Engineer: The target is a dissimilatory sulphite reductase D domain-containing protein from Chloroflexota: MSDEVTQELKDQIVEFFRKKGKMLTHRDVASGLSLDHKLCKKALTELVNAGTLEFTSFGGATFIKLPDA

The starting design is a 90-residue minibinder: SNAAYGHVSEADQREIVRLYHALMALVDKYEPKGDWDEPPASPEEAARRRPMSDADLDRFNALLARTEELMRRYGLTEMVIRQIVRDADQ

Modelled complex:
């Protein structure tokens, strides 16, 4: 129940990325949307697996972003 | 002097070094890489794992965009960037 990723949550996350217009860490997303960290990581993983978001990395750090248009 | 980046101007090599150090300082300040995959190794590491401030996030994104532009201009990979920095720090 509390561990379920809803479509509403996914839509909120994608809109957050659209508003920010930049790469973010999962902590940025969780803080900005007041999400439990485990729920946030699960939702981000589902969104990346679906191709809605992308992982990117530099210097060993992992970030998430919207795909390039 | 290195074949991998000999085509990069000295001025741009110095800018790459400056950009890389600034990027890594932000990574070290927040440790975003350790948070995704593994629990913190110590209480000190746990205390550093936090969301980036809006200002630091904007700065990180801007620094990375500049770095990627230079990488595209000269055909560089992150591995070559690290080599440039390593050679300059000696």
């Amino acid at each position: 129940m509390s561990d379920e990723v809803t479509q509403e949550l996914k839509d909120q996350i994608v809109e957050f990325f659209r508003k920010k217009g930049k790469m973010l860490t999962h902590r940025d997303v969780a803080s900005g949307l007041s999400l439990d960290h485990k729920l946030c990581k699960k939702a981000l993983t589902e969104l990346v697996n679906a191709g809605t978001l992308e992982f990117t990395s530099f210097g060993g750090a992992t970030f998430i972003k919207l795909p390039d248009a | 002097s290195n074949a991998a980046y000999g085509h990069v101007s000295e001025a741009d090599q110095r800018e790459i070094v400056r950009l890389y150090h600034a990027l890594m300082a932000l990574v070290d300040k927040y440790e975003p890489k350790g948070d995704w995959d593994e629990p913190p190794a110590s209480p000190e590491e746990a205390a550093r794992r936090r969301p980036m401030s809006d200002a630091d996030l904007d700065r990180f994104n801007a620094l990375l965009a500049r770095t990627e532009e230079l990488m595209r201009r000269y055909g560089l990979t992150e591995m070559v960037i690290r080599q440039i920095v390593r050679d300059a720090d000696q």

Where do they meet?

Analyst: Binder helices gather around the target's strand-and-loop segment from F55 to I64, especially F58. Binder helix 3 also lies against target K20, K22, M23 and L24, while a long binder loop reaches target H26, R27, S31 and K41. Every structure and outcome here is a computed prediction, not a laboratory measurement.

Engineer: The first step mutates the binder with R50->D. Can that be regarded as beneficial for engaging the target?

Analyst: No, it is predicted to be detrimental. Loop residue R50 only grazes target R27, and the aspartate variant cannot be placed reliably. An acid near an arginine might seem attractive, and the contacts do not explain the setback. The start remains the incumbent, our best design so far.

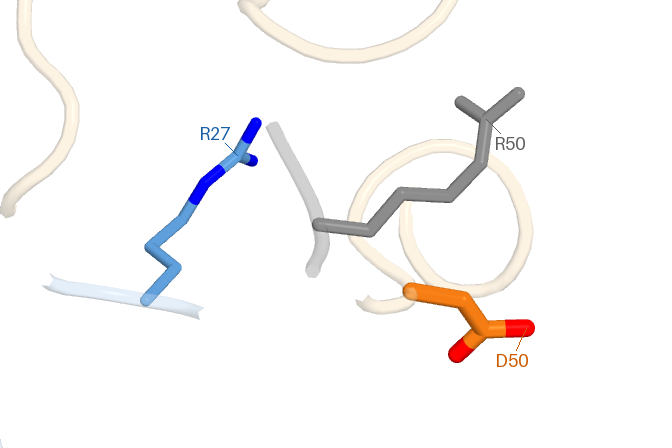
R50->D beside target R27, with the old side chain gray, the new one orange and target residues blue. These views use one predicted model apiece and draw its polar contacts as dashes; the text counts only contacts that most of the models share.

Engineer: Does M24->Q favour binding or disfavour it?

Analyst: The prediction disfavours it. Binder M24, in helix 1, rests against target F58 and G59, whereas glutamine yields no dependable arrangement. A polar amide may suit that aromatic surface less well than methionine, which stays.

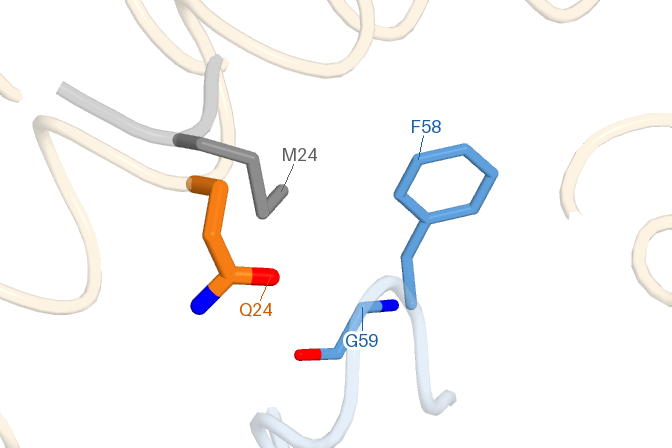
M24->Q with target F58 and G59.

Engineer: Tell me whether L23->P leaves binding better or worse than the incumbent's.

Analyst: Far worse, as modelled. Binder L23 also touches target F58 from helix 1, and with proline the complex becomes uncertain. Proline lacks the backbone hydrogen that helical bonding needs, so it probably distorts the helix. Leucine is retained.

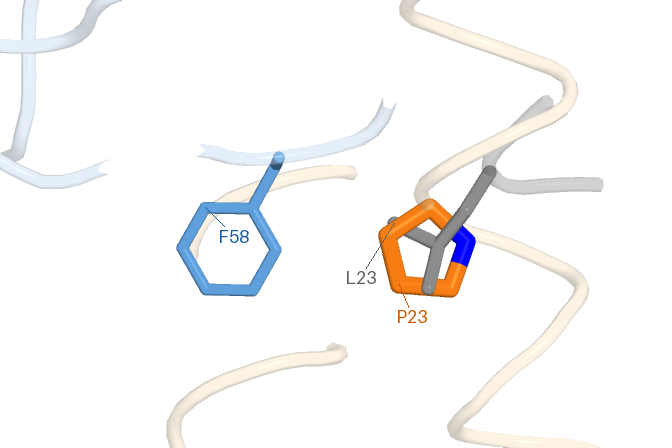
L23->P with target F58.

Engineer: Does F60->W compromise recognition of the target?

Analyst: No, predicted recognition improves greatly, and this becomes the incumbent. In helix 3, binder F60 touches target F63, but tryptophan reaches target M23 and A61 too. The larger ring plausibly fills this hydrophobic patch more fully. Elsewhere, binder D37 gains a salt bridge to target K41, while binder D35 loses its bridge to target R27.

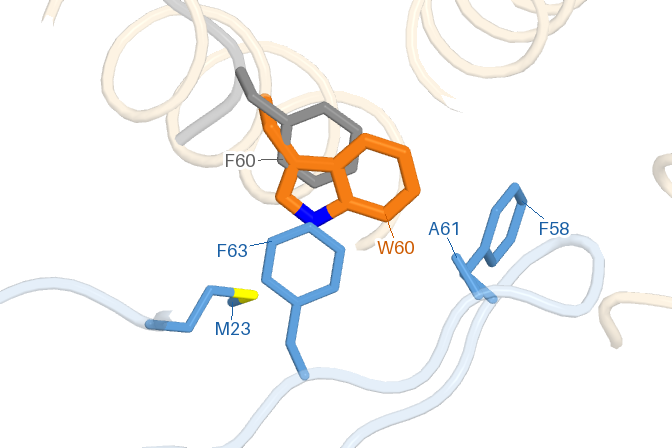
F60->W with target M23, F58, A61 and F63.

Engineer: Is the L64->M variant worse at binding than that incumbent?

Analyst: No, it is expected to bind better, and it is carried forward. Both side chains sit in helix 3 against target M23 and F58, so flexible methionine may simply fit between the same partners more comfortably. Binder D35 also regains its bridge to target R27 and hydrogen-bonds to target H26, while the bridge from binder D37 disappears.

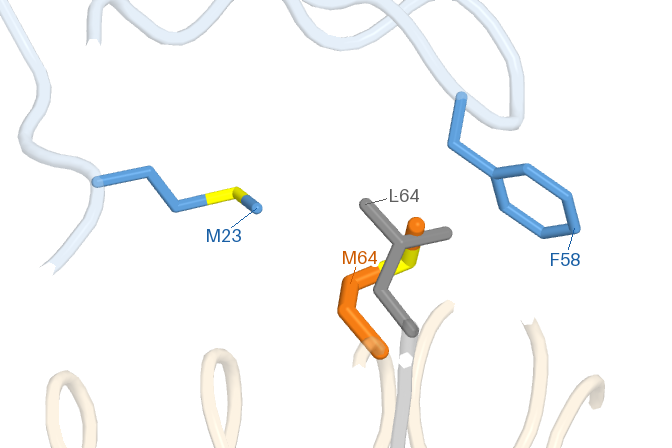
L64->M with target M23 and F58.

Engineer: Characterise the effect of E31->F on binding.

Analyst: Neutral: computed binding is about the same, so E31 stays. This loop glutamate has no consistent partner, whereas phenylalanine lies against target T25, A61 and F63. However, binder P32 and K33 lose their contacts with target A61 and G60, so the loop may merely trade one set of interactions for another.

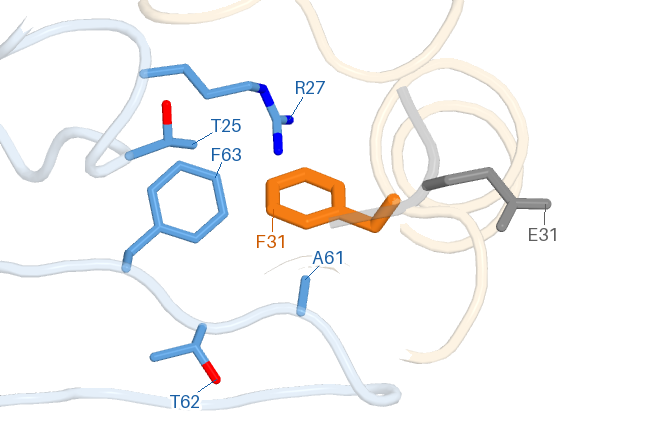
E31->F with target T25, R27, A61, T62 and F63.

Engineer: Can P51->Y be counted as beneficial?

Analyst: No, it is predicted to be strongly detrimental and is dropped. Loop residue P51 leans on target R27 and S31. Tyrosine keeps both and adds a hydrogen bond to target H37, but binder D35 loses its hold on target H26 and R27. Proline's rigidity may shape the loop in a way that an extra bond cannot replace.

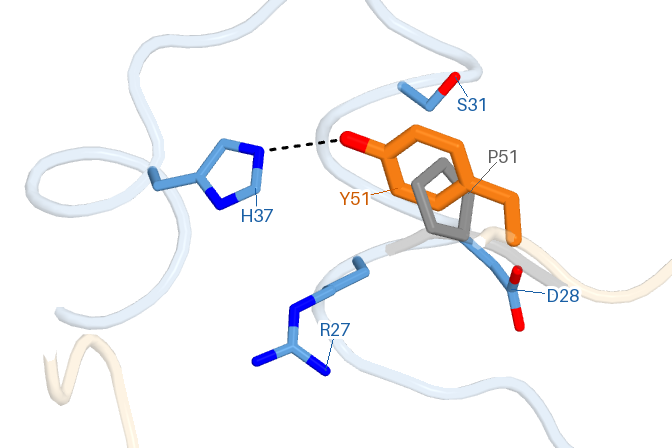
P51->Y with target R27, D28, S31 and H37.

Engineer: And does P51->K favour or disfavour binding?

Analyst: It heavily disfavours modelled binding. Lysine touches target S31 but no longer R27, and binder R49 now sits close to that arginine's like charge. Repulsion may contribute, although two such different replacements faring badly suggests that losing proline is the shared problem. P51 stays.

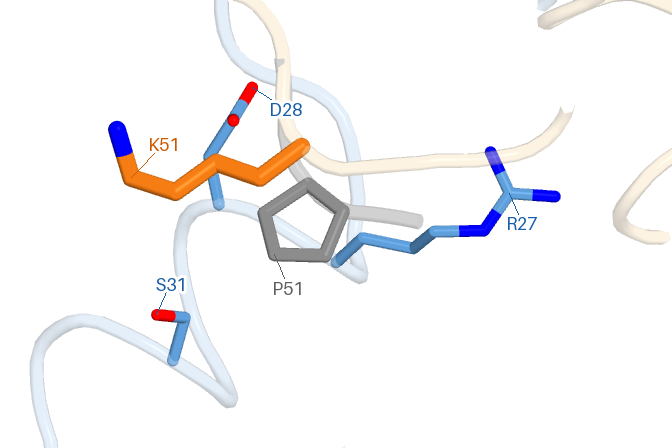
P51->K with target R27, D28 and S31.

Engineer: Does W60->F leave binding better or worse than the incumbent's?

Analyst: Far worse, by prediction, so tryptophan remains. The restored phenylalanine touches target M23 and F63 but gives up target A61, and binder M52 loses contact with target F63. This supports the idea that the larger ring matters, even with binder M64 present.

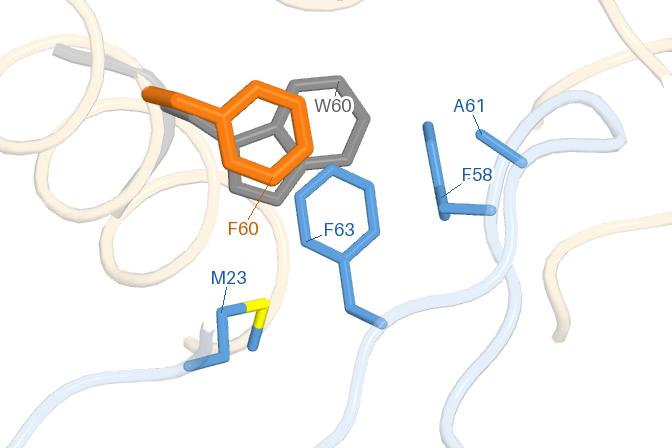
W60->F with target M23, F58, A61 and F63.

Engineer: Does Y20->F compromise recognition?

Analyst: No, predicted recognition is essentially unaffected. Either ring meets target F58 from helix 1, suggesting that the hydroxyl is dispensable. Binder Y30 and E31 gain backbone hydrogen bonds to target R27, while binder K33 and D35 shed contacts. The incumbent keeps Y20.

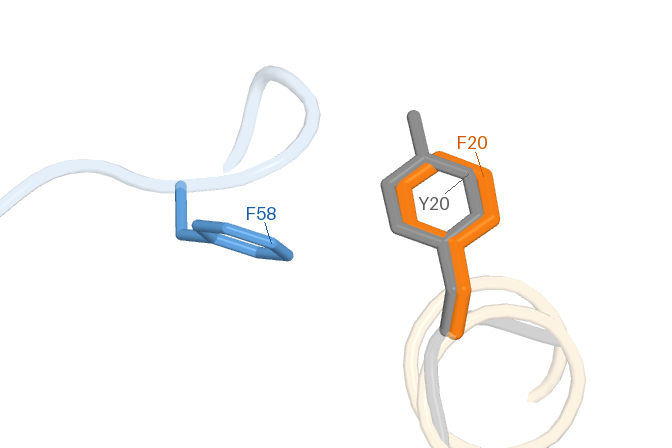
Y20->F with target F58.

Engineer: Is the M24->E + E78->A variant worse at binding than the incumbent?

Analyst: Yes, it is computed to be far worse, and neither mutation is kept. Binder M24 touches target G59, while E78, in binder helix 4, lies against target F58 and hydrogen-bonds to the backbone of target G59. The variant has no trustworthy placement. Burying a charge and removing that bond could both hurt, but this step cannot separate them.

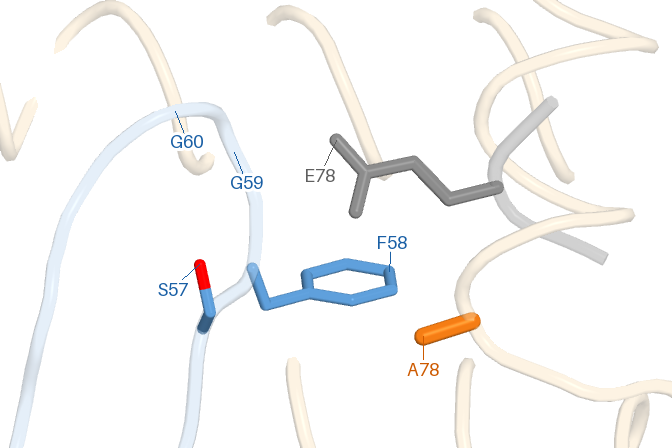
E78->A with target S57, F58, G59 and G60.

Engineer: How would you characterise the effect of Y20->W + P32->L?

Analyst: Favourable: predicted binding improves, and both join the incumbent. Binder W20 keeps target F58 and extends to G59. In the binder loop, L32 keeps proline's contact with target A61 and adds F63. Binder Y30 and E31 also gain backbone hydrogen bonds to target R27. Broader hydrophobic coverage is a plausible reason, though neither mutation can be credited alone.

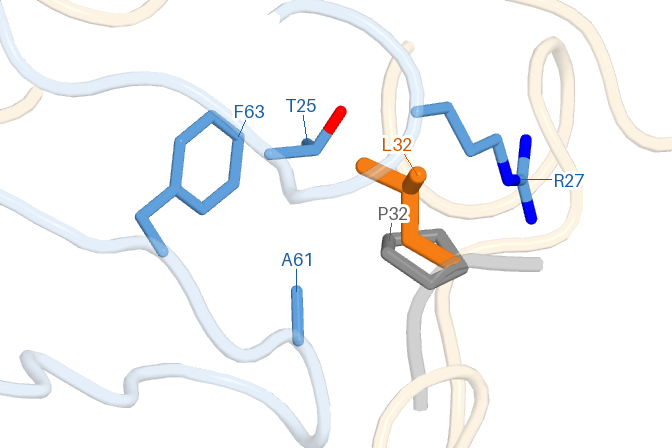
P32->L with target T25, R27, A61 and F63.

Engineer: Can L23->Q be regarded as beneficial?

Analyst: No, it is inconsequential in the prediction, so L23 stays. Glutamine lies against target F58 as leucine does, while neighbouring contacts shuffle. That tolerance suggests proline's earlier penalty comes from the backbone more than from losing a hydrophobic side chain.

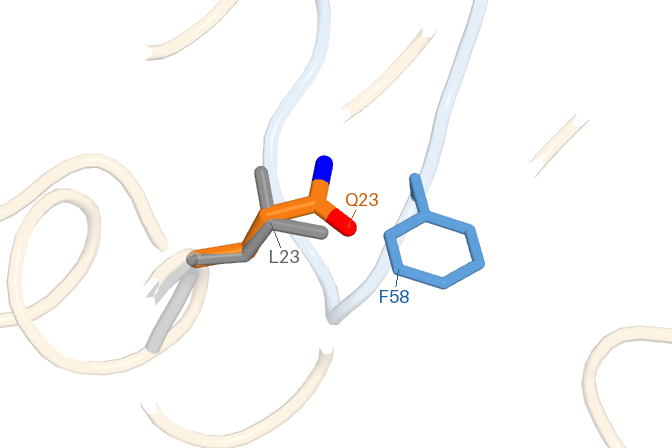
L23->Q with target F58.

Engineer: Does L57->D favour binding or disfavour it?

Analyst: It is predicted to disfavour it severely. Binder L57, in helix 3, nestles against target L24 and D28. Aspartate exchanges those contacts for a salt bridge to target K22, and binder G34 loses its backbone bond with target G60. A charge pair apparently cannot repay the lost packing, and leucine is kept.

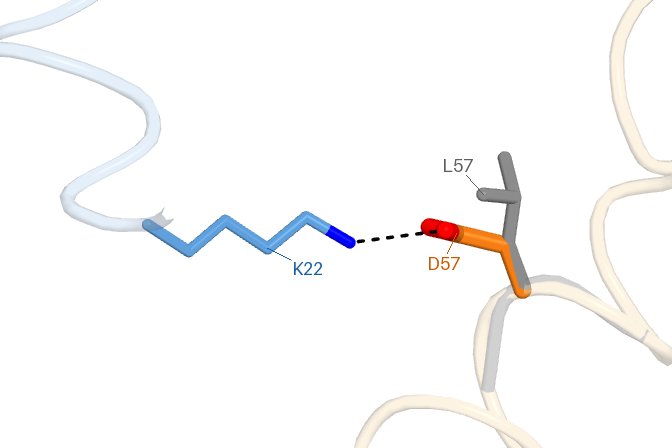
L57->D with target K22, the old binder laid onto the new pose.

Engineer: Tell me whether K33->Q leaves binding better or worse.

Analyst: Neither; modelled binding looks about equal. Lysine and glutamine both touch target G60 from the binder loop, so the positive charge seems unnecessary. The incumbent stands.

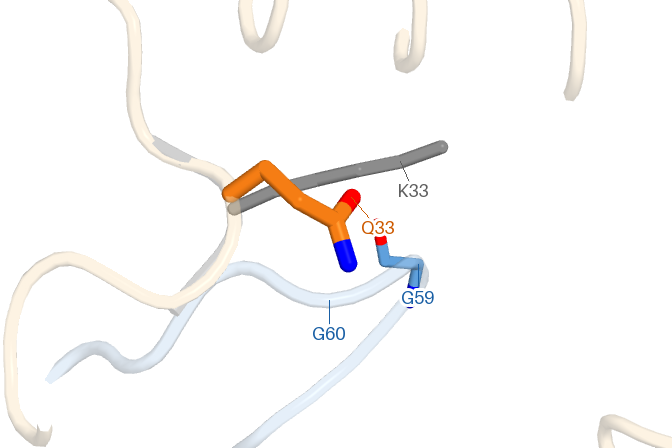
K33->Q with target G59 and G60.

Engineer: Does K33->R compromise recognition?

Analyst: No, recognition is expected to stay about the same, and K33 remains. Arginine preserves the contact with target G60. Glycine offers no side chain to pair with, which may explain why these long polar residues are interchangeable.

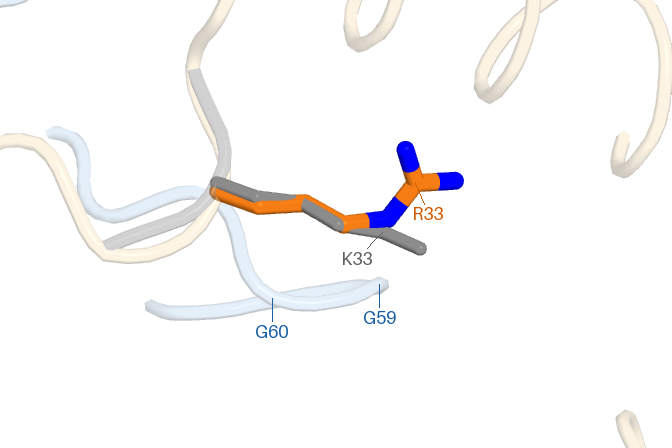
K33->R with target G59 and G60.

Engineer: Which design ranks best overall?

Analyst: The one carrying Y20->W + P32->L + F60->W + L64->M. It has a confidently modelled interface and is predicted to bind far better than the start.

Its sequence is: SNAAYGHVSEADQREIVRLWHALMALVDKYELKGDWDEPPASPEEAARRRPMSDADLDRWNALMARTEELMRRYGLTEMVIRQIVRDADQ

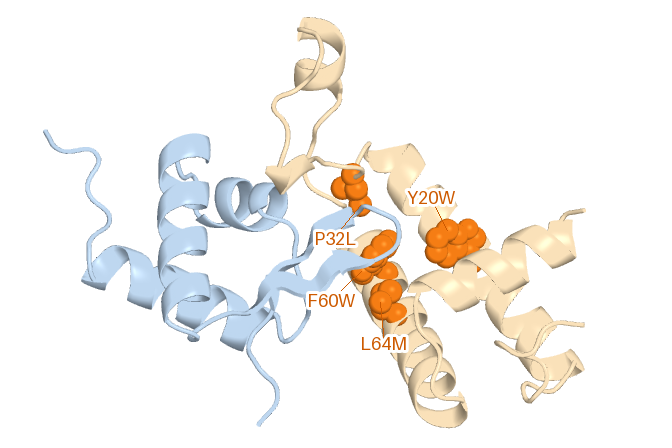
The whole final complex, with the target pale blue, the binder pale orange and side chains that differ from the start as orange spheres.

Engineer: What does this target want from a binder?

Analyst: The predictions favour broad hydrophobic coverage of target M23, F58, A61 and F63. On the binder, tryptophan at 60 has the clearest support, methionine at 64 helps, and W20 with L32 helps as a pair. They also favour keeping leucine at 57, methionine at 24, proline at 51 and arginine over aspartate at 50.

Binder W36 lies against target H26, K41, L44 and F55, binder D54 and D58 pair with target K20 and K22, and binder E78 bonds to the target backbone, though none is varied alone. Binder positions 31 and 33 tolerate the replacements tried, and 23 accepts glutamine. The predictions argue against putting proline into the helix at 23, making 24 polar, replacing the loop proline at 51, or trading the packing at 57 for a salt bridge.